# Supplementary Note: Stepwise Replacements in a Nanobody Directed at the Protease Prp

The target was the ribosomal-processing cysteine protease Prp from *Lentilactobacillus parabuchneri*; the sequence used may be one domain of it.

Target sequence: MIQIQVNRTRKTTTIRLWGHSGLASYGHDIVCSAISIMMAQLRDYLSCAEAKDDGSEVSIVAKNLDTGDERLIEAFIGTALQVEAQYPKNVKVVIVHDG

Starting binder, a nanobody (VHH): QVQLVESGGGLVQAGGSLRLSCAASGFTFEYGVIWWYRQAPGKEREWVAAILIEFDRTWYADSVKGRFTISRDNAKNTVYLQMNSLKPEDTAVYYCNVRDVTPDGTSYDYWGQGTQVTVSA

Here is the predicted structure of the unmutated complex.
């Protein structure tokens, strides 16, 4: 199961991705492909973001979010929730807000 | 502590309507993501709808799209599920759910006790 955790504060959004989809057959990796493209879009288009990939977890930390960054984060969250709705055994999304 | 209390269930004829409530506490409601699930006898719990409160975004399972609508009242820390054009197959216990993270980073779910919805033919 792919785990997506979004931690939102007033000034910072952190997106963490780890785990495996658990899809049994090759060619059913559309979930992994979709999530990978969604993460790349944040990494490349957020105005002030740092990304790390340690091989087991991918993280993006975004600071000083402007209106455009907020729209990108909203789109990421909404699309991730829709992917979970279609693939509930393969993806879990948790959004946490610390104040 | 997160607490969720569902209410508003009951018996209704097919084609009728009900409004469910999910009263929530123990987290900052304005920033919450609240999920609605249902479970019919002998079936697995299935997702029905979700709301991302901060952005006022909602999503629905295909089986309820166009018939169910989520709304909220921030002053009452309450999410509503308006269920219209009800069908017998909508008969289930309805649960709301919020997800959180422990200090060690593990995710877990909070569930309400549920409210029974029964739709007669």
């Amino acid at each position: 199961m792919i785990q997506i955790q979004v931690n939102r504060t007033r000034k910072t959004t952190t997106i963490r991705l780890w785990g495996h989809s658990g899809l049994a057959s090759y060619g059913h990796d559309i979930v992994c492909s979709a999530i990978s493209i969604m993460m790349a879009q944040l990494r490349d288009y957020l105005s002030c973001a740092e990304a790390k990939d340690d091989g087991s977890e991918v993280s993006i930390v975004a600071k000083n979010l402007d209106t455009g960054d907020e729209r990108l984060i909203e789109a990421f969250i909404g699309t991730a929730l829709q992917v979970e709705a279609q693939y509930p055994k393969n993806v879990k999304v948790v959004i946490v807000h610390d104040g | 502590q997160v607490q969720l209390v569902e209410s508003g269930g009951g018996l209704v004829q097919a084609g009728g309507s009900l409004r469910l409530s999910c009263a929530a506490s123990g987290f900052t409601f304005e920033y919450g993501v609240i999920w609605w699930y249902r479970q019919a006898p002998g079936k697995e719990r299935e997702w029905v709808a979700a709301i991302l409160i901060e952005f006022d975004r909602t999503w629905y399972a295909d089986s309820v799209k166009g018939r169910f609508t989520i709304s909220r009242d921030n002053a009452k820390n309450t999410v509503y599920l308006q269920m219209n054009s009800l069908k017998p197959e909508d008969t289930a216990v309805y649960y709301c759910n919020v997800r959180d993270v422990t200090p060690d980073g593990t995710s877990y779910d909070y569930w309400g006790q549920g409210t029974q919805v029964t739709v007669s033919a």

Residues were numbered sequentially along each chain, not by an antibody scheme. Both the structures and the changes in binding reported here were computed, and none was measured.

The site on the target combined a greasy surface with a charged rim. Ile77, Gly78, Leu81 and Ala85 lay on helices, together with the charged residues Arg71, Glu74 and Glu84. Beside them ran a strand from Lys92 to His97, rich in valine and isoleucine, and Arg8 lay on another strand. In the starting binder, CDR1 placed Tyr31 on the target's His97, Val33 on Ile95 and Trp35 on Leu81. CDR2 set Leu52 on Ile77, Phe55 on Glu74 and Trp59 on Gly78, Leu81 and Gln82, while Glu54 and Arg57 formed salt bridges with Arg8 and Glu74. In CDR3, Arg99 paired with Glu84, Val101 packed on Val96 and Asp109 paired with Lys92.

Replacements were tried in sequence, each on the best design so far.

## 1. D100E

Asp100, in CDR3 of the binder, made only light contact with the target's Val94 and Val96. The replacement lengthened the side chain and kept its negative charge. The D100E form of the binder was predicted to grip the target about as tightly as before, and the starting design was retained. Glu100 had no steady contact with the target, and the neighboring Arg99 no longer packed on Val94. The preserved charge may explain why so little changed.

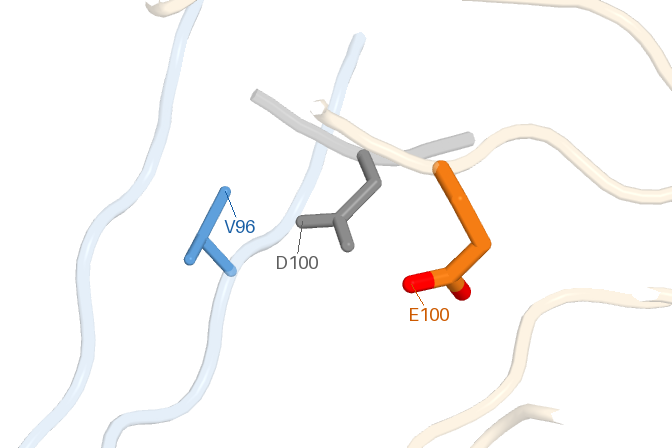
Close-up of D100E, with the old side chain in gray, the new one in orange and the target's Val96 in blue. Dashes in these pictures mark polar contacts in a single prediction; some don't hold up in repeat predictions, and the text doesn't count them.

## 2. D109F

Asp109, near the end of CDR3, formed a salt bridge with the target's Lys92. The replacement exchanged a small acid for a large aromatic ring. Note re D109F: predicted to weaken affinity for the target. The change was not carried forward. Phe109 could not be placed with confidence, so its contacts remained unknown. The likely cost was the salt bridge, since phenylalanine has no charge to offer a lysine.

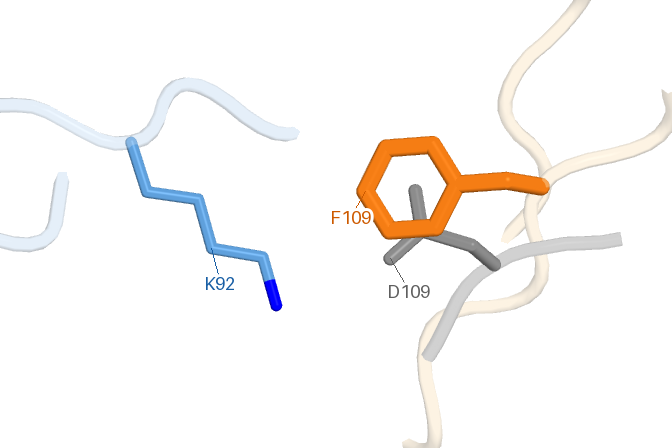
Close-up of D109F beside the target's Lys92.

## 3. W35E

Trp35, in CDR1, packed on the target's Leu81. The replacement put an acidic side chain in place of a broad aromatic one. By prediction, W35E likely disfavored complex formation, and the best design so far stayed unchanged. The model gave no reliable position for Glu35. A charged group is a poor partner for leucine, which probably contributed to the loss.

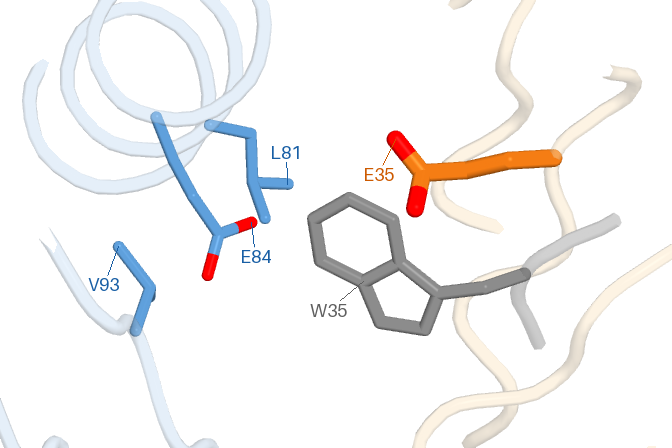
Close-up of W35E with the target's Leu81, Glu84 and Val93.

## 4. V101T

Val101, in CDR3, packed on the target's Val96. The replacement kept the side chain's size nearly constant but added a hydroxyl group. With V101T introduced into the binder, binding to the target was predicted to improve, and this variant became the best design so far. The binder settled into a shifted pose in which Thr101 packed on the target's Val94 and its side chain hydrogen-bonded to the backbone of Ile95. Trp35 gained Ala85, and Ser107 gained a hydrogen bond to Lys92. Against that, Val33, Arg57 and Trp59 lost their packing on Ile95, Glu74 and Gly78 respectively. The added polarity of threonine, which valine lacks, may account for the gain.

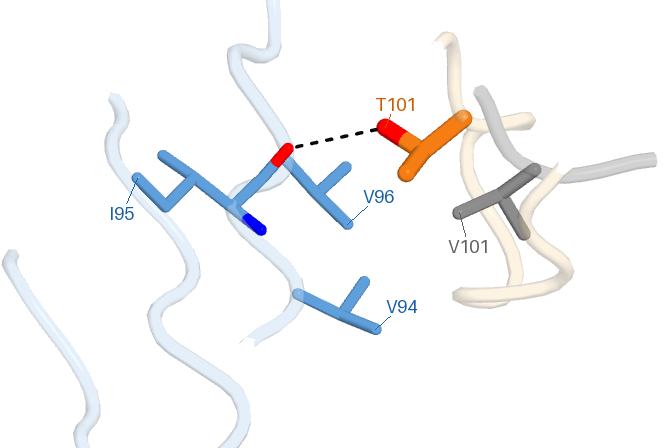
Close-up of V101T with the target's Val94, Ile95 and Val96, the old binder laid onto the new pose.

## 5. Y31V

Tyr31, in CDR1, packed on the target's His97. The replacement removed the aromatic ring and left a small aliphatic side chain. In the Y31V variant, the interaction with the target was predicted to be weakened, so tyrosine was kept. Val31 still packed on His97, and its backbone hydrogen-bonded to that residue. The pose shifted again: Val33, Arg57 and Trp59 regained the target's Ile95, Glu74 and Gly78, but Trp35 lost Ala85, Leu52 lost Leu81 and Thr101 lost its hydrogen bond to the backbone of Ile95. Valine's smaller surface probably made a poorer partner for His97.

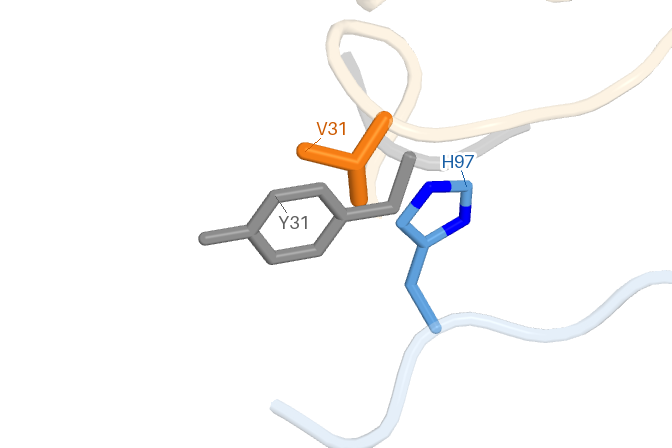
Close-up of Y31V beside the target's His97, the old binder laid onto the new pose.

## 6. F55K

Phe55, in CDR2, packed on the target's Glu74. The replacement introduced a positive charge near that acid. The F55K change was predicted to hurt binding and was set aside. Lys55 had only slight contact with Glu74 and formed no salt bridge. In a shifted pose, Val33 gained the target's Ile95, Trp59 gained Gly78 and Asp109 recovered its salt bridge with Lys92, while Leu52 lost Ile77, Trp35 lost Ala85 and Val33 lost Leu81. The packing given up by Phe55 was apparently not repaid by the new charge.

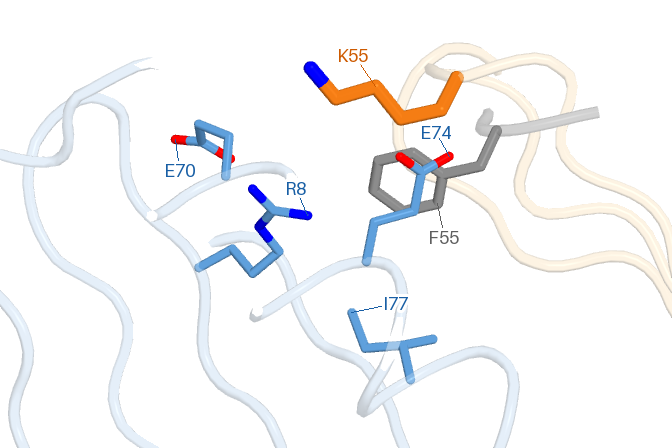
Close-up of F55K with the target's Arg8, Glu70, Glu74 and Ile77.

## 7. F55I

The same CDR2 position was tried with isoleucine, which is greasy like Phe55 but smaller and not aromatic. Phe55 still packed on the target's Glu74 in the best design so far. The F55I form of the binder was predicted to grip the target less tightly, and phenylalanine stayed. Ile55 also packed on Glu74, but other contacts were missing: Leu52 on Ile77, the salt bridge from Glu54 to Arg8, and the hydrogen bond from Thr101 to the backbone of Ile95. Those losses fit the result better than any change at position 55 itself.

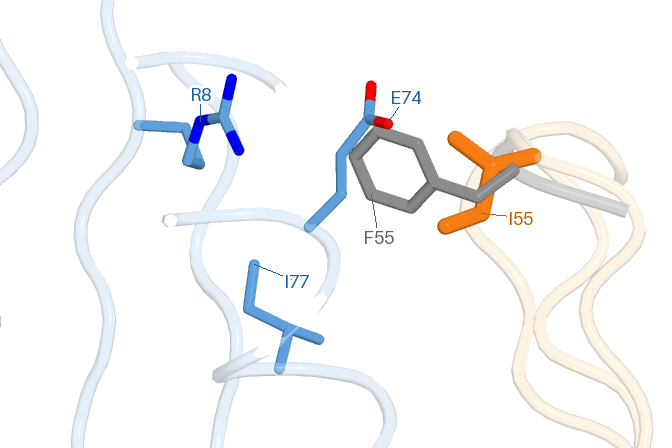
Close-up of F55I with the target's Arg8, Glu74 and Ile77.

## 8. L52G

Leu52, in CDR2, packed on the target's Ile77 and Leu81. The replacement removed its side chain entirely. Note re L52G: predicted to weaken affinity for the target by a large margin. Leucine was therefore retained. No trustworthy placement was obtained for Gly52. The likely reason was simple: glycine has no side chain to cover the two greasy target residues.

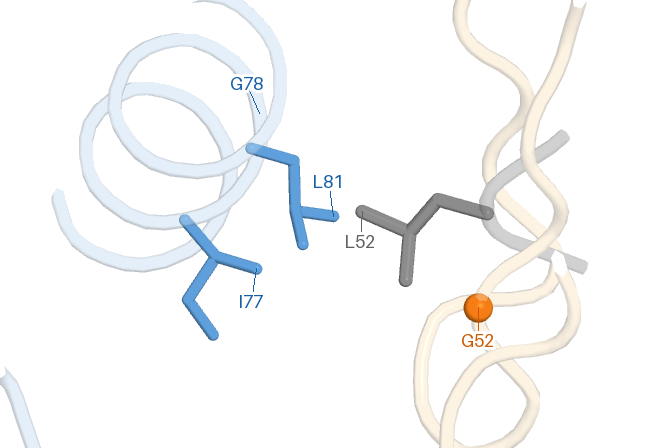
Close-up of L52G with the target's Ile77, Gly78 and Leu81.

## 9. G32S, W35L and F55K

Three replacements were made together. In CDR1, Gly32 had no steady contact with the target, and Trp35 packed on its Leu81 and Ala85. In CDR2, Phe55 packed on its Glu74. Together, G32S, W35L and F55K likely favored complex formation, according to the prediction, and all three were carried into the best design so far.

Lys55 now formed a salt bridge with the target's Glu70, Leu35 touched Leu81 only lightly, and Ser32 had no steady contact. The pose moved: Val33 exchanged Leu81 for Ile95, Tyr37 hydrogen-bonded to Glu84 and Glu44 formed a salt bridge with Lys89, while Leu52 left Ile77 and Leu81. The new charge pairs may have helped, but the trial could not divide the gain among the three replacements. F55K alone had been predicted to weaken binding in the earlier design.

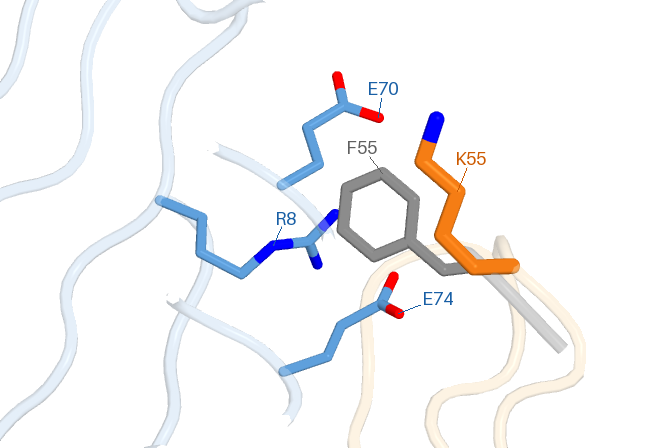
Close-up of F55K with the target's Arg8, Glu70 and Glu74, the old binder laid onto the new pose.

## 10. D100A

Asp100, in CDR3, again had only light contact with the target's Val94 and Val96. This replacement removed its charge and most of its side chain. With D100A introduced into the binder, binding to the target was predicted to weaken greatly, and Asp100 was kept. Ala100 brushed Val96. Arg57 gained a salt bridge with Glu74, whereas Trp59 lost Leu81 and Arg99 lost its packing on Lys92. These modest shifts did not explain so large a drop, although the lost charge may have mattered.

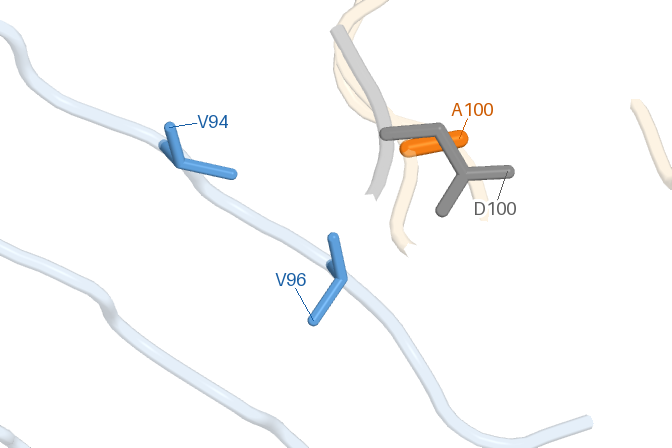
Close-up of D100A with the target's Val94 and Val96.

## 11. T101D

Thr101, in CDR3, packed on the target's Gln5 and Val94 in the best design so far. The replacement was similar in size but negatively charged. In the T101D variant, the interaction with the target was predicted to be severely weakened, and threonine remained. Asp101 lay near the target's Asp98, a residue of like charge, and Trp47 lost its packing on Ala85. Arg57 did gain a salt bridge with Glu74. Repulsion between the two acids was a probable cause.

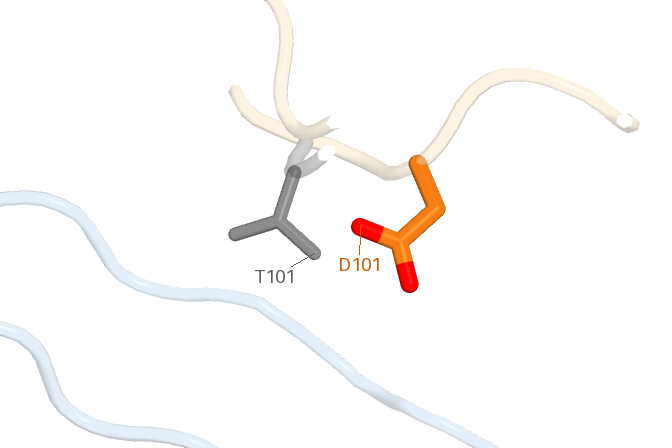
Close-up of T101D, the old binder laid onto the new pose, with no target residue close enough to be drawn.

## 12. Y31R, L52K and R57S

This trial combined one replacement in CDR1 with two in CDR2. Tyr31 packed on the target's His97, Leu52 on its Arg8, and Arg57 on its Glu74, with Arg71 of like charge nearby. The combined Y31R, L52K and R57S change was predicted to hurt binding badly, and none of it was carried forward. None of the three new side chains could be located reliably. Lysine at position 52 would have put a positive charge near Arg8, a plausible source of repulsion, but the separate contributions could not be told apart.

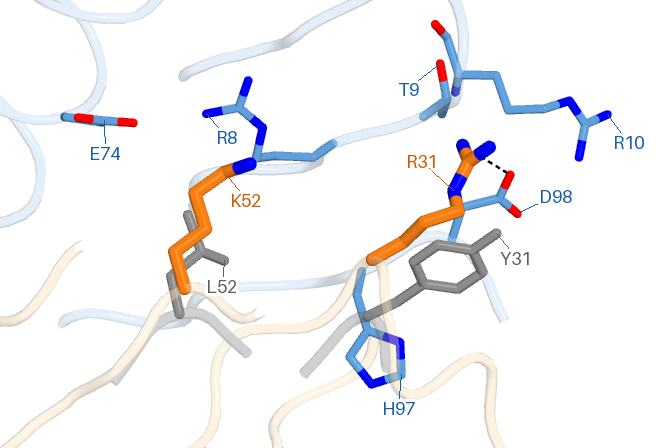
Close-up of Y31R and L52K with the target's Arg8, Thr9, Arg10, Glu74, His97 and Asp98.

## 13. W59K, T101I and S107Y

Trp59, in CDR2, packed on the target's Glu74, Ile77, Gly78 and Leu81, and its side chain hydrogen-bonded to the backbone of Glu74. In CDR3, Thr101 packed on Gln5 and Val94, and Ser107 hydrogen-bonded to Gln3. The W59K, T101I and S107Y form of the binder was predicted to grip the target far less tightly, so all three original residues stayed. The new side chains had no dependable placement. Losing the broad tryptophan surface was a likely contributor, though the trial did not isolate it.

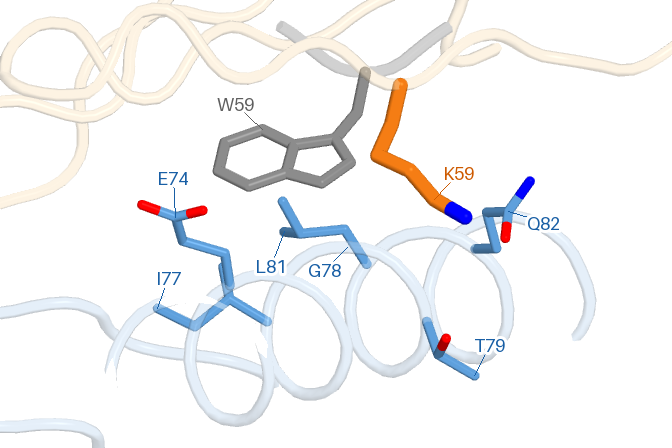
Close-up of W59K with the target's Glu74, Ile77, Gly78, Thr79, Leu81 and Gln82.

## 14. L52R

Leu52, in CDR2, packed on the target's Arg8. Here it alone was replaced, by a long, positively charged side chain. Note re L52R: predicted to weaken affinity for the target greatly. Leucine was kept once more. Arg52 had no confidently modelled position. Like charges facing each other at Arg8 offered a reasonable explanation.

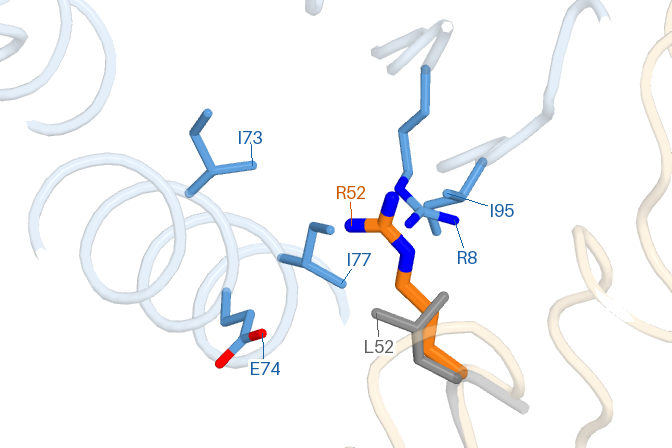
Close-up of L52R with the target's Arg8, Ile73, Glu74, Ile77 and Ile95, the variant laid onto the earlier design's pose.

## 15. L35M, L52N and R57K

Leu35, in CDR1, touched the target's Leu81 lightly. In CDR2, Leu52 packed on Arg8, and Arg57 packed on Glu74 close to Arg71. The replacements were mild in size, and R57K preserved the positive charge. Together, L35M, L52N and R57K likely disfavored complex formation, with a large predicted loss, and the best design so far was unchanged. The model left all three new side chains unresolved. Asparagine's polarity at position 52 may have contributed, but the result belonged to the set.

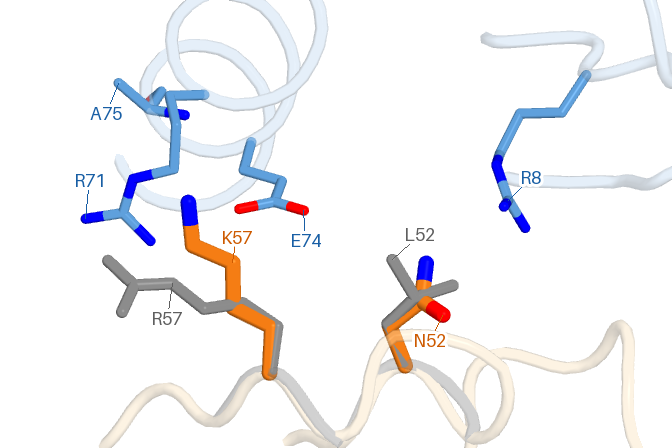
Close-up of L52N and R57K with the target's Arg8, Arg71, Glu74 and Ala75, the variant laid onto the earlier design's pose.

## 16. R99Q

Arg99, in CDR3, formed a salt bridge with the target's Glu84, packed on Lys92 and Val94, and hydrogen-bonded to the backbone of Val93. It also lay close to the like charge of Lys92. The replacement was polar but uncharged. With R99Q introduced into the binder, binding to the target was predicted to improve, and this variant became the best design so far.

The side chain of Gln99 hydrogen-bonded to the backbone of Val93 and Ile95 and packed on Val94. Tyr31 gained Gly99, and Glu44 packed on Pro88 and Lys89. Trp47 lost Ala85, Leu52 lost its packing on Arg8, and Glu54 lost its salt bridge there. Relief from the positive charge of Lys92 may have outweighed the lost pairing with Glu84.

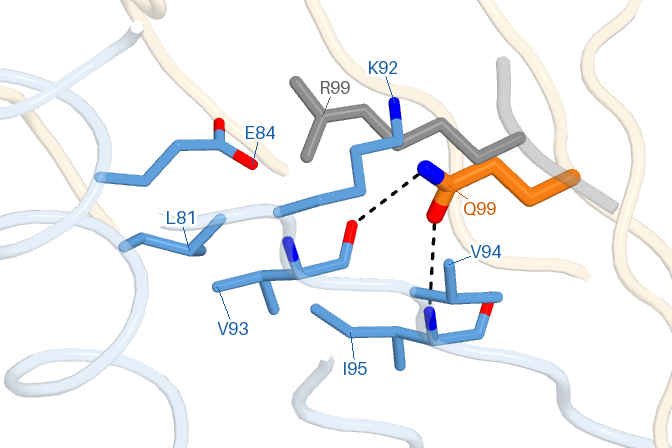
Close-up of R99Q with the target's Leu81, Glu84, Lys92, Val93, Val94 and Ile95.

## 17. V33L, K55R and Q99W

Val33, in CDR1, packed on the target's Ile95. Lys55, in CDR2, formed a salt bridge with Glu70 near the like charge of Arg8. Gln99, in CDR3, hydrogen-bonded to the backbone of Val93 and Ile95 and packed on Val94. In the V33L, K55R and Q99W variant, the interaction with the target was predicted to be greatly weakened, and the best design so far stood. The new side chains had no clear positions. Tryptophan's bulk may have been hard to accommodate at position 99, but no single replacement could be blamed.

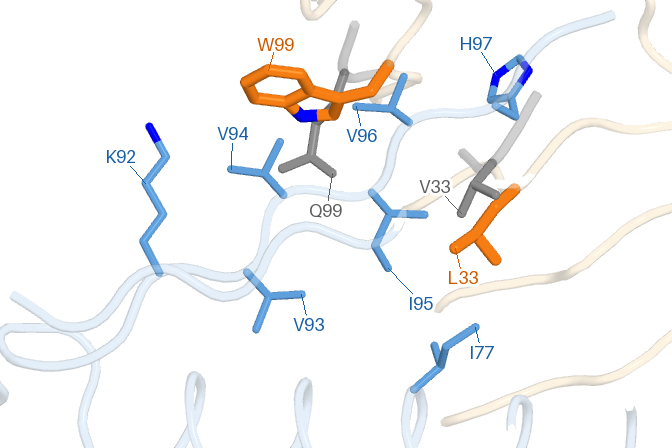
Close-up of V33L and Q99W with the target's Ile77, Lys92, Val93, Val94, Ile95, Val96 and His97.

## 18. Y31V, S32E and D100N

In CDR1, Tyr31 packed on the target's His97 and Gly99, and Ser32 lightly touched His97. In CDR3, Asp100 lay near the like charge of Asp98. The combined Y31V, S32E and D100N change was predicted to hurt binding and was not adopted. Glu32 gained a salt bridge with the target's Arg8 and contacts with Val96 and His97, and Glu30 also reached His97. Val31, however, had no steady contact, Asn100 only brushed Val96, and Leu52 and Glu54 lost contacts with His97. The loss of tyrosine's aromatic surface was one plausible cause among the three replacements.

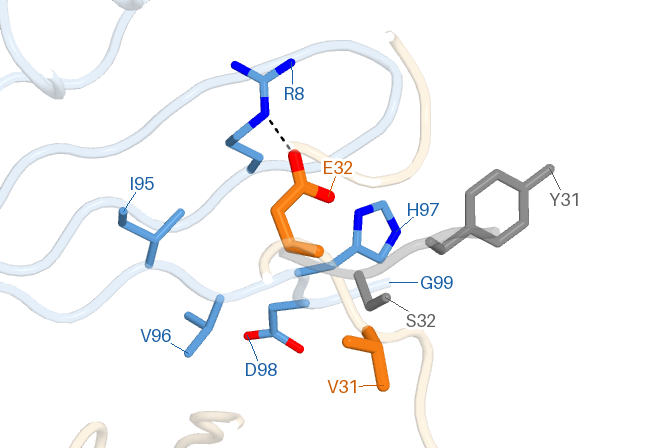
Close-up of Y31V and S32E with the target's Arg8, Ile95, Val96, His97, Asp98 and Gly99.

## Overall best design

The best design overall was the one reached in trial 16. It carried G32S, W35L, F55K, R99Q and V101T, and its predicted binding was far stronger than that of the starting binder.

Final binder: QVQLVESGGGLVQAGGSLRLSCAASGFTFEYSVILWYRQAPGKEREWVAAILIEKDRTWYADSVKGRFTISRDNAKNTVYLQMNSLKPEDTAVYYCNVQDTTPDGTSYDYWGQGTQVTVSA

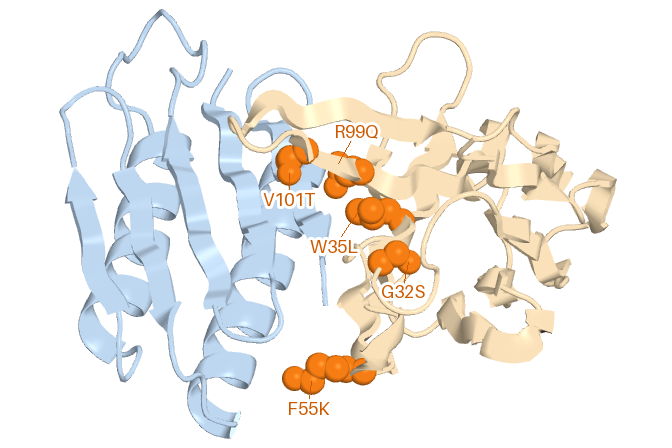
The whole final complex, with the target in pale blue, the binder in pale orange and the side chains that differ from the start shown as orange spheres.

## What this target wants from a binder

The predictions favored a greasy residue at position 52. Glycine and arginine each cost a great deal there on their own, and lysine and asparagine appeared only in sets that also fell sharply. Tyrosine was favored at position 31, against the target's His97: valine alone was weaker, and both sets that replaced the tyrosine lost binding.

In CDR3, the predictions favored a small, uncharged, polar side chain at position 101. Threonine improved on valine, and aspartate, close to the target's Asp98, was strongly disfavored. At position 99, glutamine was preferred to arginine beside Lys92; tryptophan was tried only within a set that did poorly. Asp109 suited Lys92 as a charge partner. An acid was also favored at position 100, where glutamate matched aspartate in the starting design and alanine was costly later, although the contacts did not show why.

Other lessons are less certain. Lys55 was unfavorable alone but formed part of a favorable set with Ser32 and Leu35, so its value probably depends on its surroundings. Glutamate was disfavored at position 35. Trp59 and Arg57 contacted the helix around Glu74 in the final model, and every set that altered either one lost heavily, but neither was tested alone.

Overall, the predictions favored greasy and aromatic contacts with the helix and His97, polar CDR3 side chains that reach the strand's backbone, and acids near Lys92. They advised against positive charge beside Arg8 at position 52 and added negative charge beside Asp98 at position 101.